# Shaping a nanobody interface against NifX

NifX is a bacterial protein involved in building the molybdenum-iron cofactor of nitrogenase. The site considered here combines a patch of β-sheet with neighboring helices, and much of it is nonpolar. The starting nanobody lays its long CDR3 loop across this surface, while several framework residues rest against one helix.

Target sequence: MKIAFATSDNETIDQHFAQANQFAVWEIASDQASFSGLEEIEATDDNVDDKINARLKVLGDCTIIYVTQIGGPAAARLVANKIHPVKSKGEEKIEDVVDKLQQVLKNNPPPWLRRAMNK

Starting nanobody: EVQLVESGGGVVQPGRSLRLSCAASGFFSEYTEFHWVRQAPGKGLEWIGNINYGGNTEYNPSLKSLVTISRDDSTNTLYLQMNSLRAEDTAIYYCARFEYAELLGGLLILYEVYWGKGTLVTVSS

This is the structural model for those sequences.
């Protein structure tokens, strides 16, 4: 499954969803994980819908998006597109989160996550 | 089945107060959080605030002095109190129910959002 991380430095999850100019994208499975690249977000006006649209255009095939903050409307639109936001509780390292996600996938993932992986 | 029904909208004069209600059904857990969101004509969605399972609230800083979110657990009803209403507060007001799940390491992931149908508030002299 594809996972995106809001990052300024490609090492830590340190950005708000609507303010991040780039996202690190990884392909993650129980037995492997690989960095797919940095996806840059084109600048928009301050309109919240335009900011969400710009990010969905690039991240629409992701299953999970890690951010430090996300507003309610953005979070709701992500879930409507079967993309699940996670609020990082600090400036966590991307590779540490990748390892944790592999543990979840290896050790009986919850039913909603299994469904999200198959789409 | 999860249902959210907003009520209490209507036409109101500037400077007045209005309380909106959201009747919620279904089982609530420590992973359930309720939000109020509005959409003015021709505008995007604007987040108003939320209330979590424990009754703690957060507000949009631009609205914090004008709004209060509360919950009556005996009736499963959420409220949005709005004060000193202005013409720019004219909008459709939605409640939303956010359902979280816990991942390994204590991370909370938002896996489902349920929306009400909205209630229209028109602030007009």

All structures and outcomes described here are computed predictions, untested by experiment. Residues are numbered sequentially along each chain, not by an antibody scheme. Mutations are always in the binder, and each variant is built on and compared with the working design, the best one so far.

## CDR3 across the sheet and its flanking helices

Variant 1 is p.Leu107Lys + p.Ile109Phe + p.Leu110Tyr. Binder Leu107 touches target Tyr66, and Ile109 nestles among target Ile64, His84, Val86 and Trp112. Binder Leu110 contacts target Ala75, Val79 and Pro85, while its backbone hydrogen-bonds to His84 and Pro85.

The variant scores far below the starting design and has no reliable placement on the target. Two new rings may crowd the site, or the charge may be unwelcome, but these effects cannot be separated.

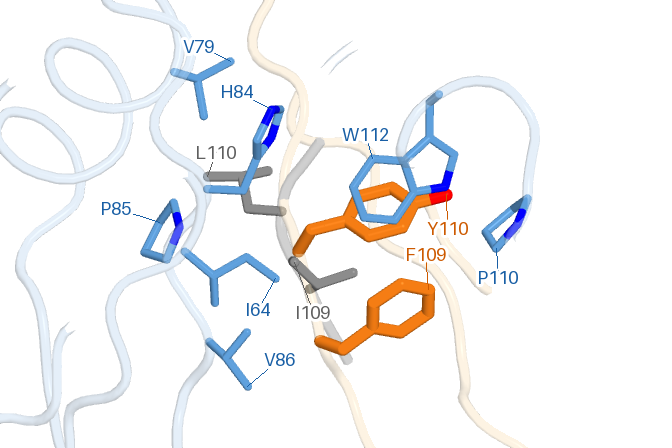
Mutations p.Ile109Phe + p.Leu110Tyr are laid onto the earlier design's pose, with old side chains gray, new ones orange, and target residues including Ile64, Val79 and Trp112 blue. Dashes in these pictures mark polar contacts in a single prediction; the discussion ignores those that don't recur across predictions.

Variant 2 combines p.Phe98Trp + p.Leu104Gly + p.Val113Ala. Binder Phe98 lies against target Gly72, Leu104 against target Gln103 and Val104, and Val113 against target Ala76 and Val79.

The calculation strongly disfavors this set and leaves its binding geometry uncertain. Trimming two nonpolar contacts while enlarging a third could spoil the fit, though no single mutation can be blamed.

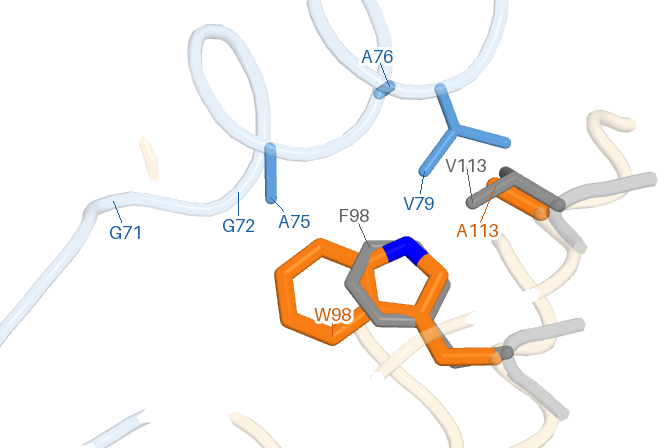
Mutations p.Phe98Trp + p.Val113Ala appear beside target Gly72, Ala76 and Val79.

Variant 3 makes p.Leu107Gly alone, removing the side chain that touches target Tyr66.

It is expected to enhance affinity and becomes the working design. Gly107 only grazes target Val86 and Lys87, but other binder residues gain contacts: Tyr100 meets target Lys87, Leu103 meets target Val86, and Leu108 forms a backbone-to-backbone hydrogen bond with Lys87. Glycine's small size and flexibility probably let the loop settle along the target strand. A mutation can thus help through its neighbors.

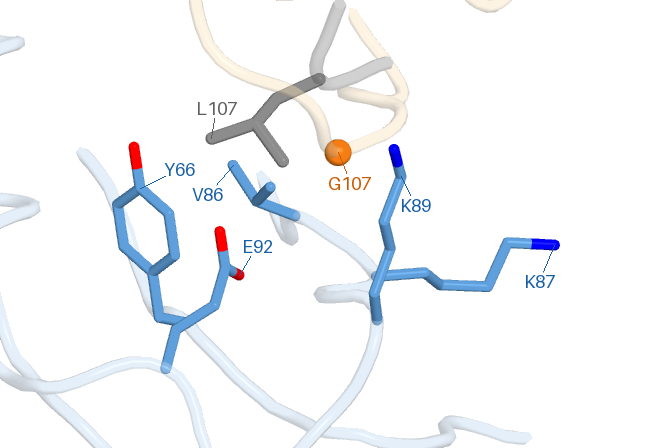
Mutation p.Leu107Gly is shown with target Tyr66, Val86 and Lys87.

Variant 4 carries p.Leu104Gly + p.Ile109Leu + p.Leu110Thr. Binder Leu104 now touches target Val104, Ile109 occupies the patch around target Ile64 and Trp112, and Leu110 meets target Ala75, Val79 and Pro85.

The combination is predicted to be very harmful, and no dependable complex emerges. Lost nonpolar surface at binder positions 104 and 110 is one plausible cause, but neither change is isolated.

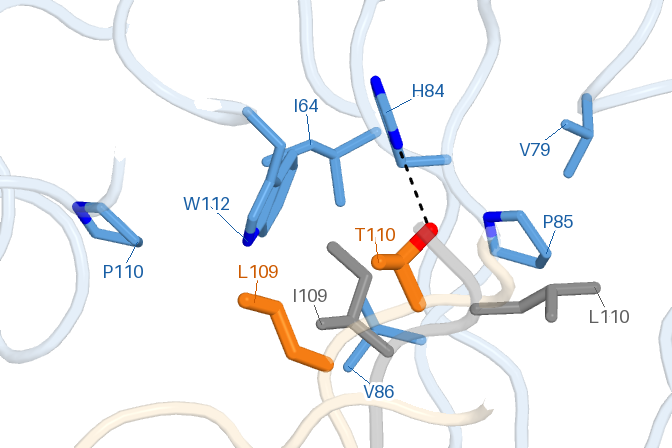
Mutations p.Ile109Leu + p.Leu110Thr are drawn among target Ile64, Val79, Pro85 and Trp112.

Variant 5, p.Tyr111Asn, replaces a ring that leans on Trp112 in a target helix.

It scores far below the working design, and its contacts cannot be assigned with confidence. Short, polar asparagine is probably a poor partner for the broad nonpolar surface of tryptophan.

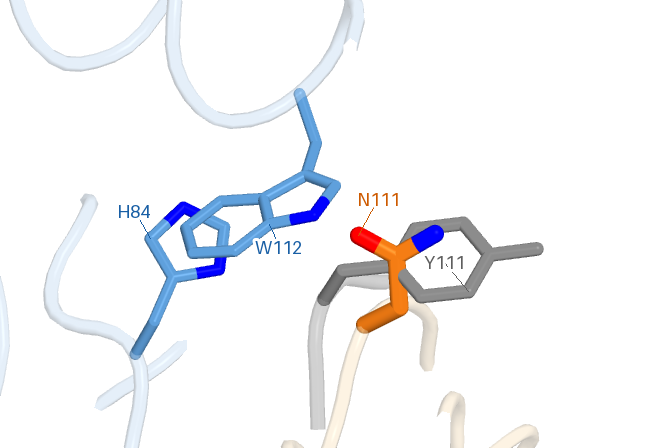
Mutation p.Tyr111Asn is shown near target His84 and Trp112.

## Around target Gly72, Val86 and Lys87

Variant 6 is p.Phe98Tyr + p.Tyr100Trp + p.Ile109Leu. Beforehand, binder Phe98 touches target Gly72 and Ala76, Tyr100 touches target Lys87, and Ile109 touches target Ile64, His84, Val86 and Trp112.

The calculation favors this variant, and all three mutations are carried forward. Tyr98 stays against target Gly72 and adds a hydrogen bond to its backbone, while Trp100 and Leu109 keep their predecessors' partners. The new bond may help, as may a broader ring along the lysine's hydrocarbon chain, but the credit belongs to the set.

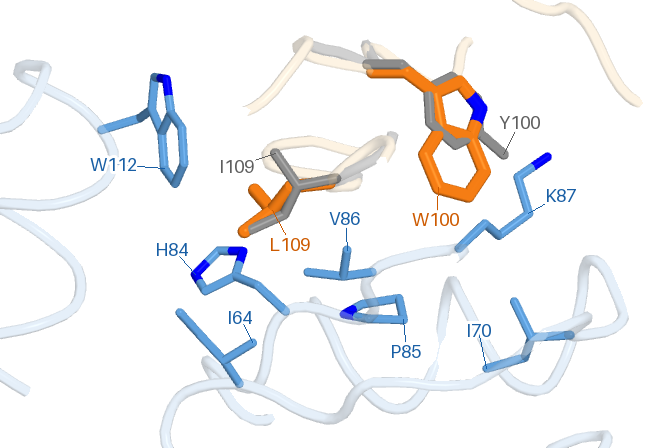
Mutations p.Tyr100Trp + p.Ile109Leu appear with target Ile64, Val86, Lys87 and Trp112.

Variant 7 introduces p.Leu103Tyr, where the leucine rests on target Val86 and Trp112.

This mutation is expected to reduce affinity. Tyr103 keeps both partners and also reaches target Tyr66, but binder Val113 loses its contact with target Ala76. The larger ring may shift the loop, so that a local gain costs packing elsewhere.

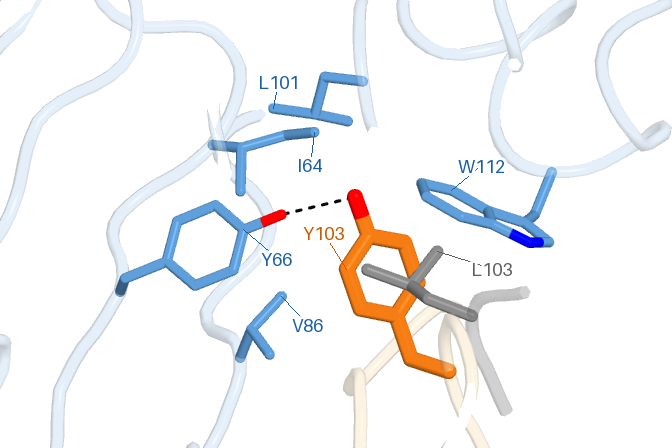
Mutation p.Leu103Tyr is drawn with target Tyr66, Val86 and Trp112.

Variant 8, p.Trp100Pro, exchanges the ring lying against target Lys87.

It is heavily disfavored by the calculation, which cannot place the binder convincingly. Proline offers much less surface and restricts the backbone, and either property could disturb the loop.

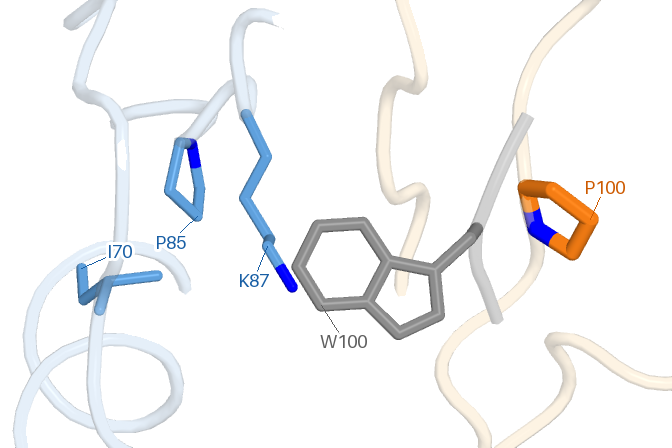
Mutation p.Trp100Pro is shown beside target Ile70, Pro85 and Lys87.

## The patch at target Ala75, Val79 and Pro85

Variant 9 is p.Leu110Phe. The leucine sits between the target helix bearing Ala75 and Val79 and the strand bearing Pro85, with its backbone hydrogen-bonded to target His84 and Pro85.

Phenylalanine scores far below leucine and yields no trustworthy arrangement. Its rigid ring may not fit while those backbone bonds remain in place.

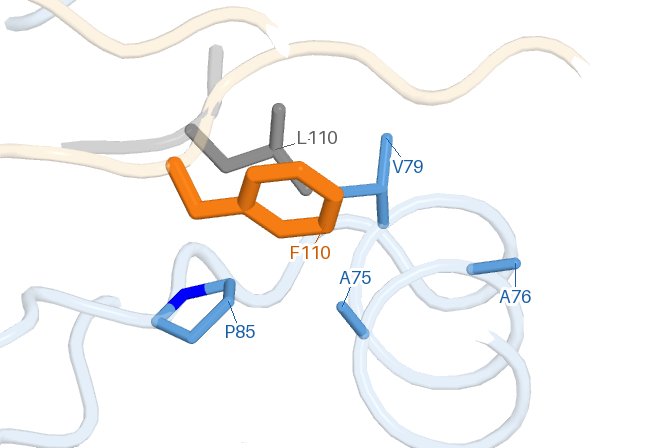
Mutation p.Leu110Phe appears among target Ala75, Ala76, Val79 and Pro85.

Variant 10, p.Leu110Val, shortens the same side chain facing target Ala75, Val79 and Pro85.

A large loss of affinity is predicted, and the binder's position is again unresolved. Valine branches close to the backbone and may not reach the surface that leucine covers.

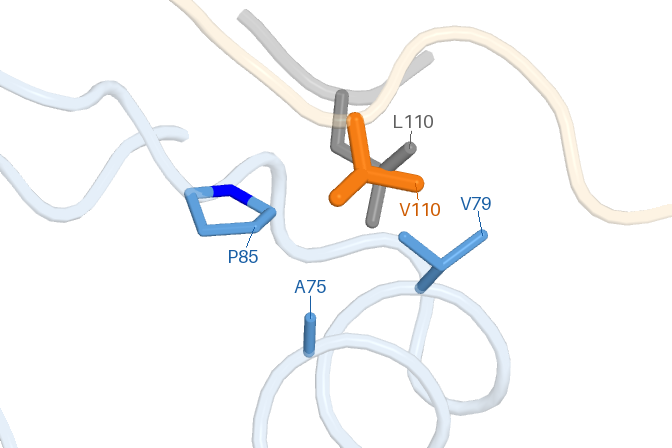
Mutation p.Leu110Val is shown with target Ala75, Val79 and Pro85.

## The helices at target Gly72 and Val104

Variant 11 joins p.His35Thr + p.Tyr98Gln + p.Gly105Gln. Binder His35, in CDR1, brushes target Gly72, which Tyr98 both touches and hydrogen-bonds. Binder Gly105 makes only glancing contact with target Glu92, Lys100 and Val104.

Together these mutations are predicted to be severely harmful, leaving no clear binding mode. Losing the ring at binder position 98 or glycine's flexibility at 105 could matter, and the CDR1 change may also contribute.

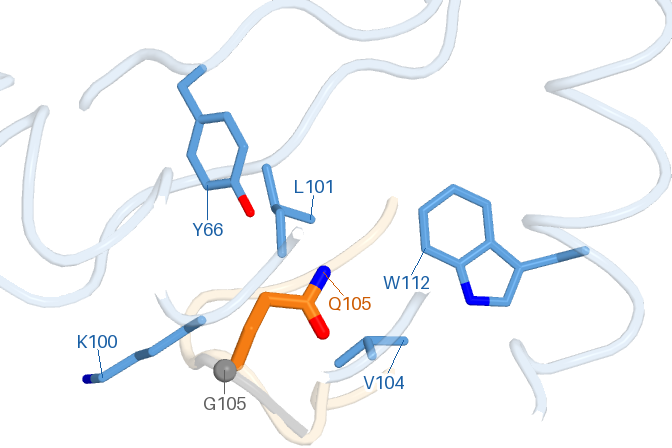
Mutation p.Gly105Gln is drawn near target Tyr66, Lys100 and Val104.

Variant 12 makes p.Leu104Pro, at a leucine that by now only skims target Val104.

It scores above the working design and takes its place. Binder Pro104 sits against both Val104 and Pro110 of the target. Its compact nonpolar ring seems to suit this surface and may also steady the bend in CDR3.

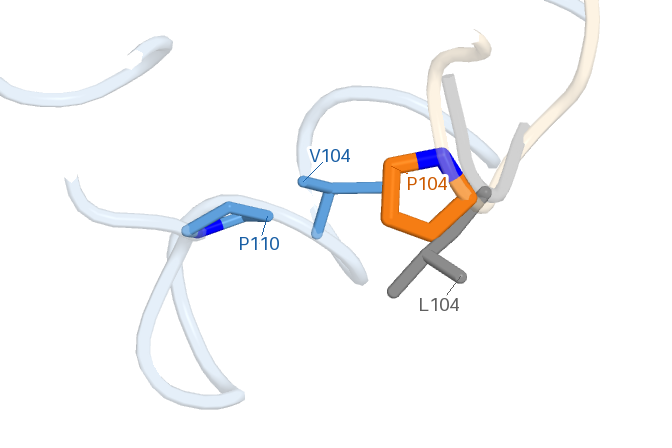
Mutation p.Leu104Pro appears with target Val104 and Pro110.

Variant 13 is p.Tyr98Leu. The tyrosine currently covers target Gly72 and Ala76 and hydrogen-bonds to the Gly72 backbone.

The calculation disfavors the change. Leu98 makes only faint contact with target Gly72 and Ala75, and the hydrogen bond disappears. Because glycine leaves the helix backbone exposed, a flat ring with a hydroxyl probably suits it better than a branched aliphatic group.

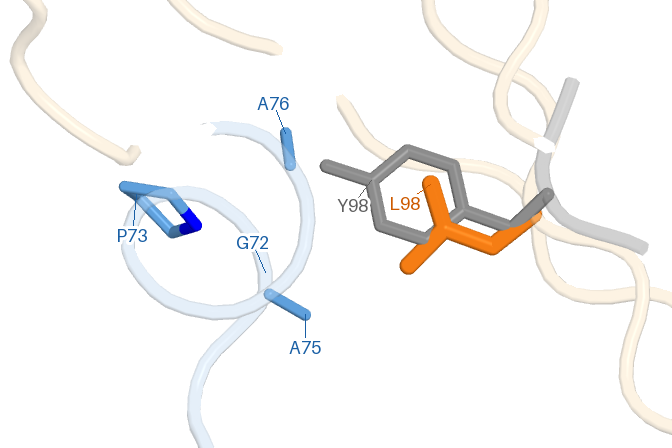
Mutation p.Tyr98Leu is shown against target Gly72, Pro73, Ala75 and Ala76.

## From target Trp112 to Pro85

Variant 14, p.Ala101Val, enlarges a small side chain touching target Trp112.

It is predicted to be harmless but no real improvement, so alanine stays. Val101 keeps the tryptophan contact, while binder Pro104 loses touch with target Pro110. The extra bulk finds no new partner, which may explain the lack of gain.

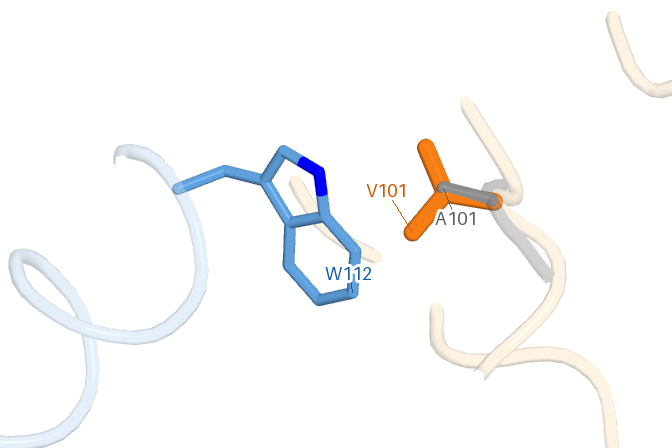
Mutation p.Ala101Val is drawn beside target Trp112.

Variant 15, p.Tyr111Leu, changes another residue resting on target Trp112.

It scores about level with the working design, which keeps its tyrosine. Leu111 preserves the contact, and binder Leu103 gains one with target Tyr66. Set beside the asparagine result, this suggests that the position needs nonpolar bulk but not necessarily a ring.

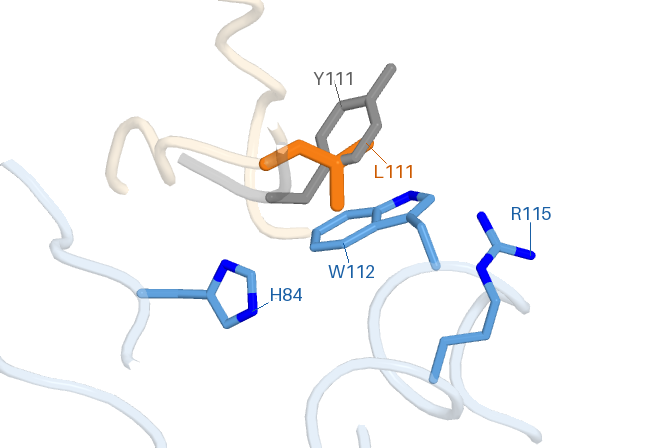
Mutation p.Tyr111Leu appears with target His84, Trp112 and Arg115.

Variant 16, p.Leu110Ile, substitutes an isomer for the leucine contacting target Ala75, Val79 and Pro85.

It is expected to reduce affinity sharply, and the modelled complex is too uncertain to read. The two residues match in size and are both hydrophobic, so the position of the branch is the likely cause. With the phenylalanine and valine results, this points to a narrow requirement for shape.

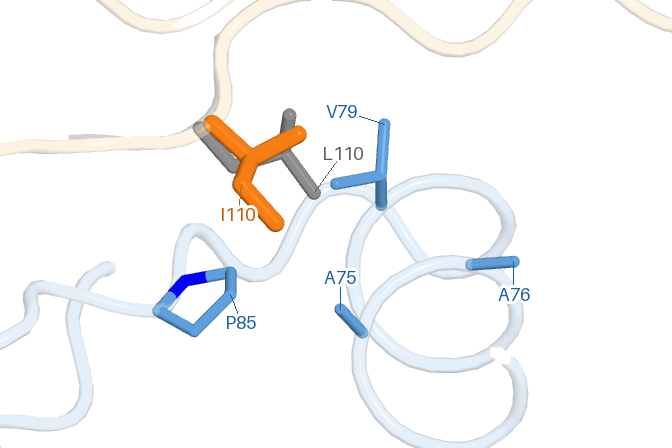
Mutation p.Leu110Ile is shown among target Ala75, Ala76, Val79 and Pro85.

## The interface as a whole

The best design overall is variant 12, which carries p.Phe98Tyr + p.Tyr100Trp + p.Leu104Pro + p.Leu107Gly + p.Ile109Leu. It scores far above the starting nanobody, although its predicted interface is only moderately confident.

Final sequence: EVQLVESGGGVVQPGRSLRLSCAASGFFSEYTEFHWVRQAPGKGLEWIGNINYGGNTEYNPSLKSLVTISRDDSTNTLYLQMNSLRAEDTAIYYCARYEWAELPGGGLLLYEVYWGKGTLVTVSS

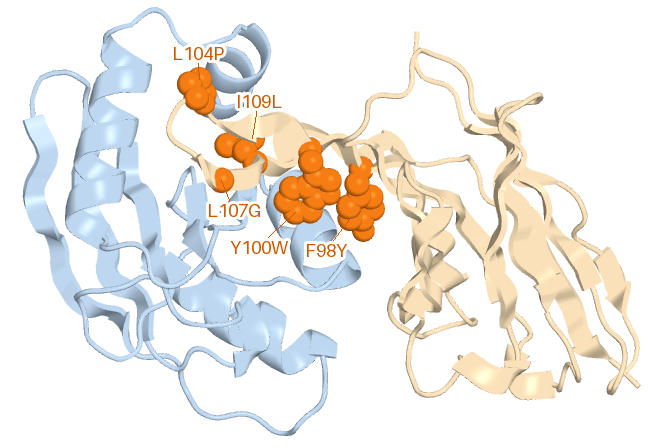
The whole final complex shows the target in pale blue and the binder in pale orange, with side chains that differ from the start as orange spheres.

The predictions favor a largely nonpolar CDR3 that hydrogen-bonds through its backbone to the target strand from His84 to Lys87. At its center, binder position 110 calls for leucine against target Ala75, Val79 and Pro85. Position 109 accommodates leucine or isoleucine among target Ile64, His84, Val86 and Trp112.

Around that core, the calculation prefers binder Tyr98 at target Gly72 and an aromatic residue at binder position 100 against target Lys87. Target Trp112 is well served by alanine or valine at binder position 101, leucine at 103, and tyrosine or leucine at 111. Binder Gly107 and Pro104 are each favored, probably because they help the loop follow the surface.

In the binder, the predictions argue against phenylalanine, valine or isoleucine at 110, proline at 100 and asparagine at 111, and less strongly against leucine at 98 or tyrosine at 103. On this surface, they favor a close match in shape over added hydrophobic bulk.